The surface this binder covers has two main parts: a greasy helix at the target's N-terminus and a proline-rich loop at its C-terminus. The target is a cupin type-2 domain-containing protein from Nitrobacteraceae, and the binder is a 63-residue, three-helix miniprotein.

Target sequence: MMKKTIFGLSLAVLGLGAALAQQPAIKRTMLQKTDFPDGYAIVEAIAEITAGGAAGRHTHPGVETSYILEGEAELIIEGQPDRHLKAGDSFQIPAGVVHDAKVHGDKNLKVLGVYVVDKTKPLASPAP

Starting binder: MRLFERLARGLTEEQLEYAIYGYEEMVRTGKMQGRRLSPREMREVKAQLEILKRVYREKVEAQ

Every structure and binding effect here is a computer model's best guess, and none has been measured.

## Positions 35 and 44

Binder R35, in a loop, grazes target L11, and E44, on helix 3, rests against it. True or false: swapping R to K at position 35 and E to A at position 44 would cost some binding?

False; predicted binding is retained. K35 makes no steady contact and A44 only brushes target L11, so neither original contact seems essential. The starting binder remains the working design.

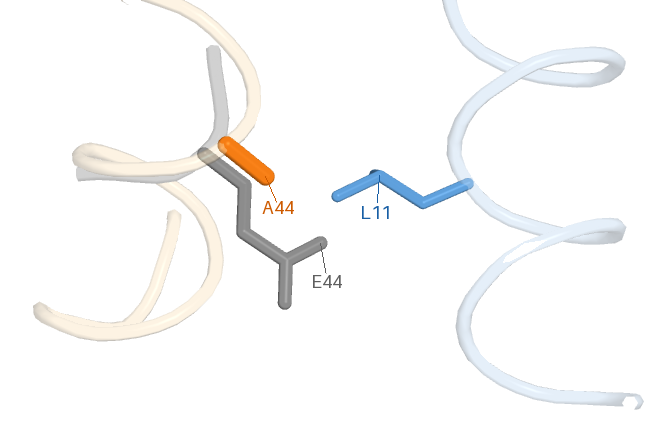
E to A at position 44 beside target L11, with the old side chain gray, the new one orange and target residues blue. Each close-up shows one of several predicted models, with close polar atoms joined by dashes; some don't hold up in repeat predictions, and the text doesn't count them.

## Position 21

On binder helix 2, Y21 lies against target A124, S125 and P126. Is there any binding penalty from Y to Q at position 21?

Yes, a large one is predicted, and the swap is dropped. The model cannot place this mutant with confidence. An aromatic ring suits the flat face of a proline-rich stretch, and flexible, polar glutamine probably cannot replace it.

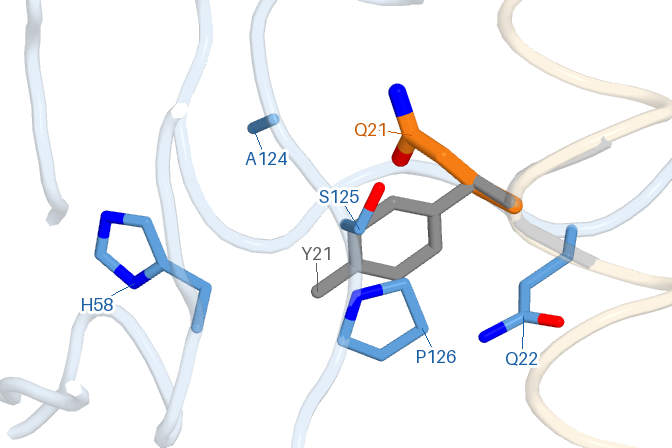
Y to Q at position 21, with target Q22, H58, A124, S125 and P126.

## Positions 24 and 25

Further along helix 2, E24 hydrogen-bonds to target S125, and both E24 and E25 touch target P126. Are E to M at position 24 and E to I at position 25 positive, negative or null for affinity?

Null, most likely, so the working design stands. Both new side chains meet target P126, M24 lies against S125, and binder Y18 picks up target P24. Nonpolar contact may make up for the lost hydrogen bond.

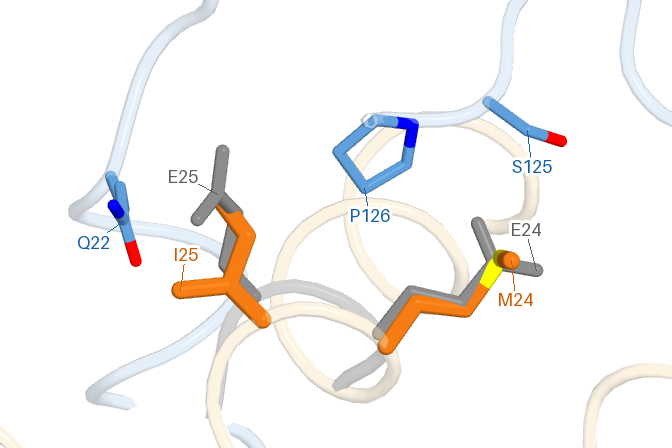
E to M at position 24 and E to I at position 25, with target Q22, S125 and P126.

## Positions 48 and 60

On helix 3, Q48 skims target L11 and A12, while V60 sits against target K119. True or false: Q to L at position 48 with V to Y at position 60 would weaken binding?

True, and the predicted loss is large, so neither is kept. No reliable bound arrangement emerges. Tyrosine may be too bulky beside the target loop, but either swap could be responsible.

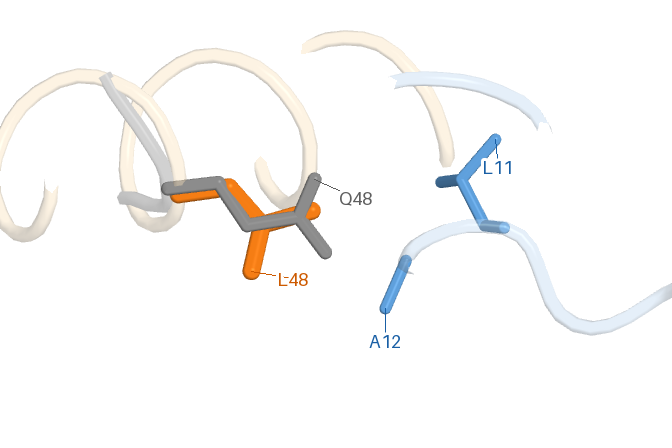
Q to L at position 48, overlaid on the earlier design's pose, with target L11 and A12.

## Positions 23 and 57

Y23, on helix 2, covers target G15, L16 and A19 and hydrogen-bonds to the L16 backbone. R57, on helix 3, touches target T120. Does Y to M at position 23 with R to Q at position 57 carry a penalty?

Yes, predicted binding falls, and both are discarded. M23 only grazes the old patch, and Q57 has no lasting partner. Binder M26, M32 and E61 also lose contacts, though A19 and R40 gain some. Methionine has neither a ring to cover the small target residues nor a hydroxyl, which may matter, but the two swaps cannot be separated.

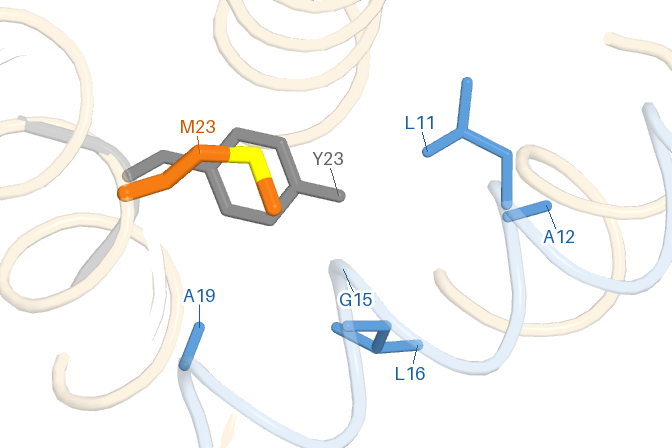
Y to M at position 23, with target L11, A12, G15, L16 and A19.

## Positions 15 and 44

Q15, early in helix 2, leans on target L20, and E44 on target L11. How would you rate Q to W at position 15 with E to D at position 44 for affinity?

Strongly negative, by prediction, and the mutant is set aside. The model finds no convincing way to dock it. Since alanine was tolerated at 44, crowding by tryptophan is a reasonable suspect, although aspartate could also unsettle helix 3.

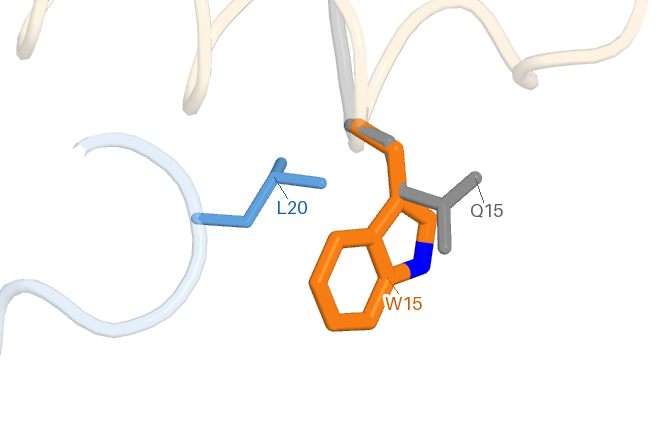
Q to W at position 15, overlaid on the earlier design's pose, with target L20.

## Position 11

The binder's own L11, in its first loop, contacts target L16. True or false: L to I at position 11 would give up some binding?

False; modelled binding holds, and leucine stays. Isoleucine, which branches closer to the backbone, only just reaches target L16, suggesting that a snug fit here matters little.

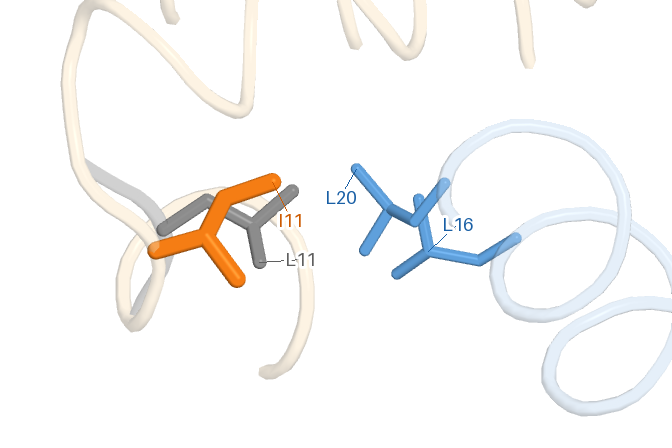
L to I at position 11, with target L16 and L20.

## Positions 4 and 56

F4, on helix 1, touches target A12 and L16. Y56, on helix 3, lies along target T120, K121 and P122. Is there a penalty from F to Y at position 4 with Y to F at position 56?

None is predicted, and no bonus either, so neither is adopted. F56 keeps all three partners, implying that the hydroxyl is dispensable, while Y4 keeps only A12. Binder Y18 and Y21 gain target Q23 and P24 respectively, and binder E13 loses its salt bridge to target K33.

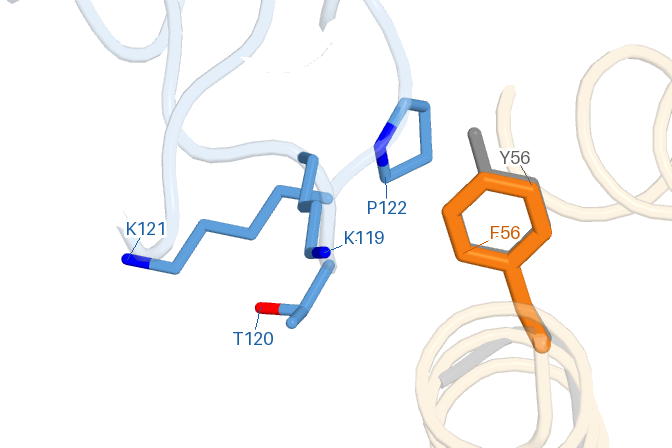
Y to F at position 56, with target K119, T120, K121 and P122.

## Positions 17 and 18

On helix 2, E17 rests on target P122, and Y18 lightly touches target A19, L20 and P24. Are E to Q at position 17 and Y to Q at position 18 positive, negative or null for affinity?

Positive, most likely, and this mutant becomes the working design. Q17 keeps P122 and adds a hydrogen bond to the target's L123 backbone. Q18 lies against target Q23 and forms a backbone hydrogen bond with it, while binder Y21 gains target P24. Glutamine's amide can donate hydrogen bonds, as charged glutamate cannot, which plausibly suits exposed backbone. Neither swap can claim the gain alone.

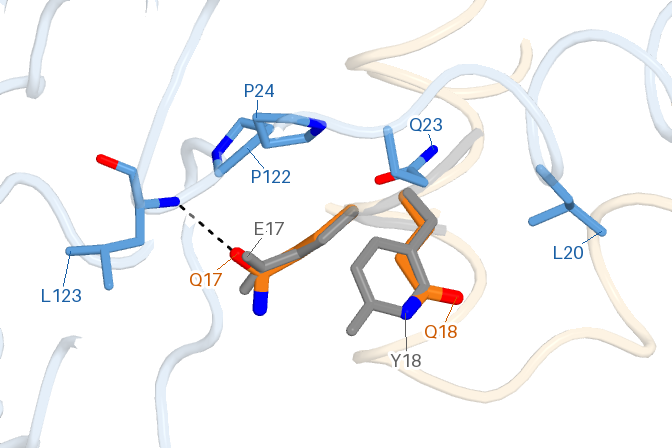
E to Q at position 17 and Y to Q at position 18, with target L20, Q23, P24, P122 and L123.

## Positions 24 and 25 again

E24 still bonds to target S125 and touches P126, while E25 meets target Q22 and P126. True or false: E to Y at position 24 with E to M at position 25 would cost binding?

True, binding is predicted to drop, and the glutamates stay. Both replacements touch only P126, binder Y21 loses target S125, and Q18 shifts from target Q23 to A19, L20 and Q22. The lost S125 hydrogen bond is an incomplete explanation, because the earlier methionine did without it. Bulky Y24 may instead disturb how the loop lies against Y21.

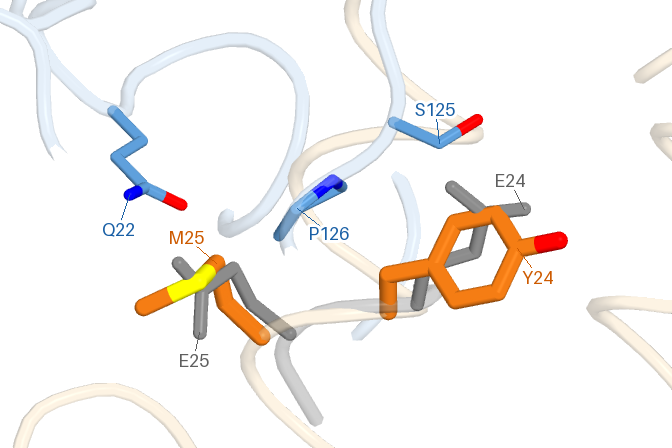
E to Y at position 24 and E to M at position 25, with target Q22, S125 and P126.

## Position 56

The ring of binder Y56 spans target T120, K121 and P122. Any penalty from Y to D at position 56?

Yes, a heavy one in the model, and tyrosine stays. D56 merely brushes T120, and binder E61 loses that same partner. Given that phenylalanine was tolerated, the site appears to need a broad nonpolar face, which a short acid lacks even with lysines nearby.

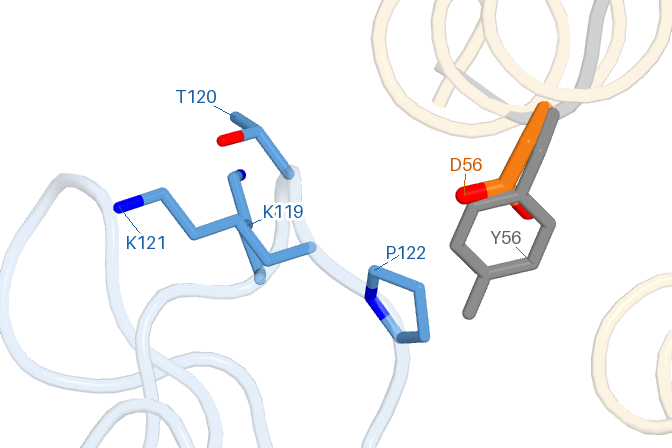
Y to D at position 56, with target K119, T120, K121 and P122.

## Position 4

In the working design, F4 rests on target A12. How does F to I at position 4 rate for affinity?

Positive, by prediction, and the swap is carried forward. I4 keeps A12, while binder L11 and Q18 settle against target L20, with Q18 bonding to its backbone. Q18 releases target Q23, and Y21 releases target P24. A more compact side chain may let the target helix seat differently, though the local contact does not explain the gain.

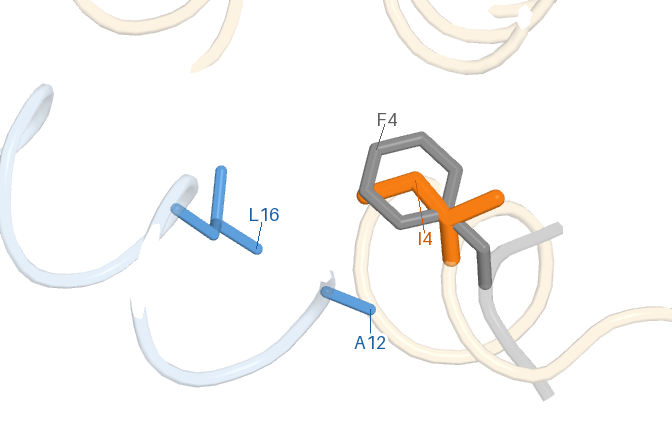
F to I at position 4, with target A12 and L16.

## Positions 19 and 25

On helix 2, binder A19 grazes target L16, A19 and L20, and E25 contacts target P126. True or false: A to G at position 19 with E to S at position 25 would weaken binding?

True, a loss is predicted, so both are dropped. G19 no longer reaches target L16, and S25 scarcely meets P126. Binder L11 and Q18 leave target L20, and the Q23 and P24 contacts return. Glycine may loosen the helix, or serine may be too short to cover the proline.

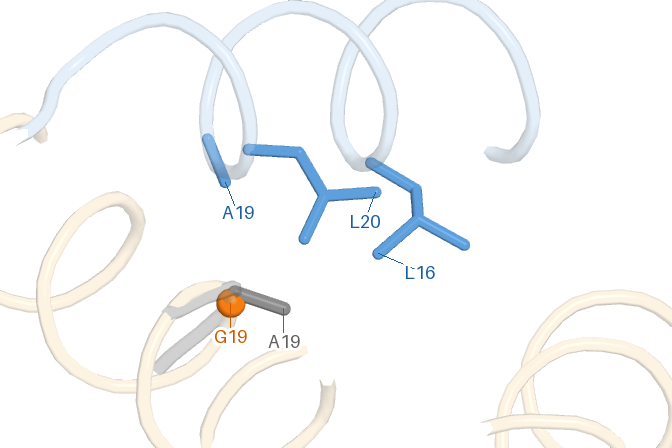
A to G at position 19, with target L16, A19 and L20.

## Position 13

E13, at the start of helix 2, forms a salt bridge with target K33. Is there a penalty from E to L at position 13?

None is expected, nor any bonus, and E13 remains. Leucine finds no steady partner. Exposed salt bridges often add little because water competes for both charges, which may apply here.

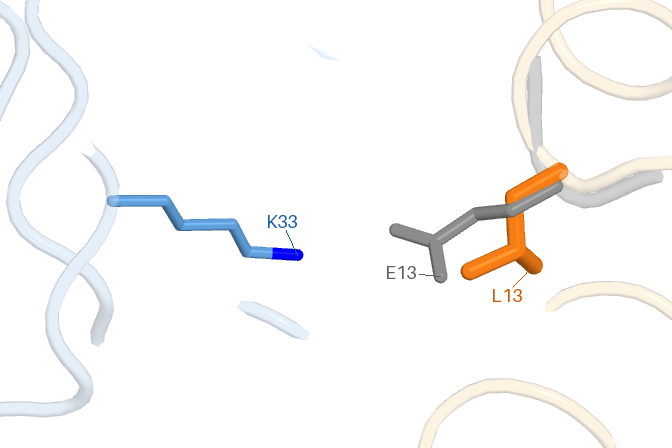
E to L at position 13, with target K33.

## Position 60

Near the end of helix 3, V60 sits against target K119. Is V to A at position 60 positive, negative or null for affinity?

Positive, most likely, and alanine joins the working design. A60 only skims target K119 and T120, and binder L11 loses target L20, so added contact is not the explanation. Alanine favors helices more than valine does and may ease crowding, which would also fit the poor showing of the mutant containing Y60.

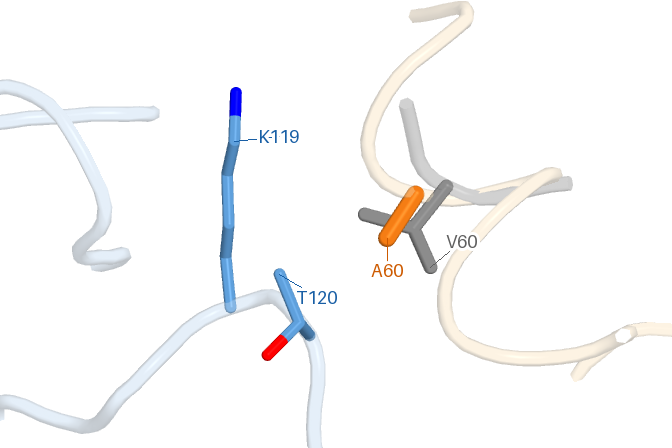
V to A at position 60, with target K119 and T120.

## Positions 4 and 61

I4 contacts target A12, and E61, on helix 3, contacts target T120. True or false: I to L at position 4 with E to H at position 61 would cost binding?

True, modelled binding declines, and neither is kept. L4 still meets A12, but H61 hardly reaches T120. Binder L3 loses target L9, and Q18 trades its backbone bonds at target A19 and L20 for one at Q23. Leucine's different branching or the weaker contact at 61 could be responsible.

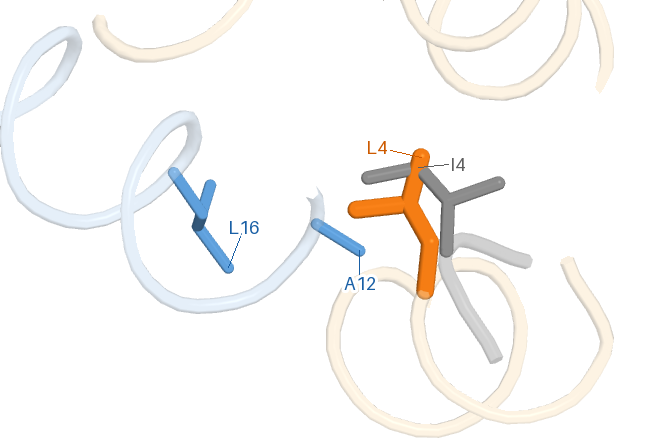
I to L at position 4, with target A12 and L16.

## Position 41

E41, on helix 3, lies against target F7 and L11. Any penalty from E to K at position 41?

None is predicted, and no benefit either, so E41 stays. K41 keeps target L11, while binder positions 40, 41 and 44 all lose target F7 and binder L3 gains target A12. Charge probably matters little against this nonpolar patch.

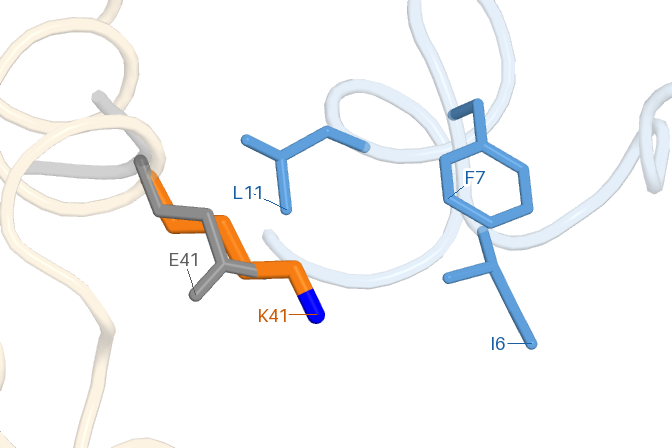
E to K at position 41, with target I6, F7 and L11.

## What the target wants

The best design carries F to I at position 4, E to Q at position 17, Y to Q at position 18 and V to A at position 60. It is predicted to bind far better than the starting binder, with a confidently modelled interface.

Final binder: MRLIERLARGLTEEQLQQAIYGYEEMVRTGKMQGRRLSPREMREVKAQLEILKRVYREKAEAQ

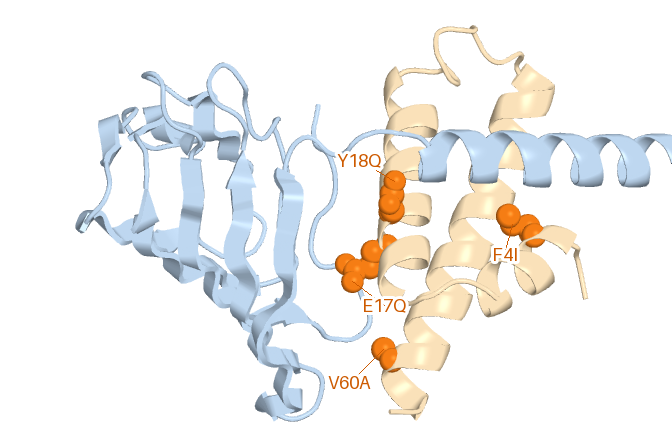
The final complex, with the target pale blue, the binder pale orange and side chains that differ from the start as orange spheres.

Against the target's C-terminal loop, the predictions favor aromatic rings at binder positions 21 and 56, the first over target A124 to P126 and the second over T120 to P122. They also favor small alanine at 60 and, as a pair, glutamines at 17 and 18 that bond to target backbone. Against the target helix, they favor isoleucine at binder position 4 and, on evidence from a double swap, tyrosine at 23. The charges at 13 and 41 appear negotiable.

The clearest things to avoid are glutamine at 21 and aspartate at 56. Bulky rings at 15, 24 and 60, glycine at 19 and serine at 25 are also disfavored, though each was tested only alongside another swap.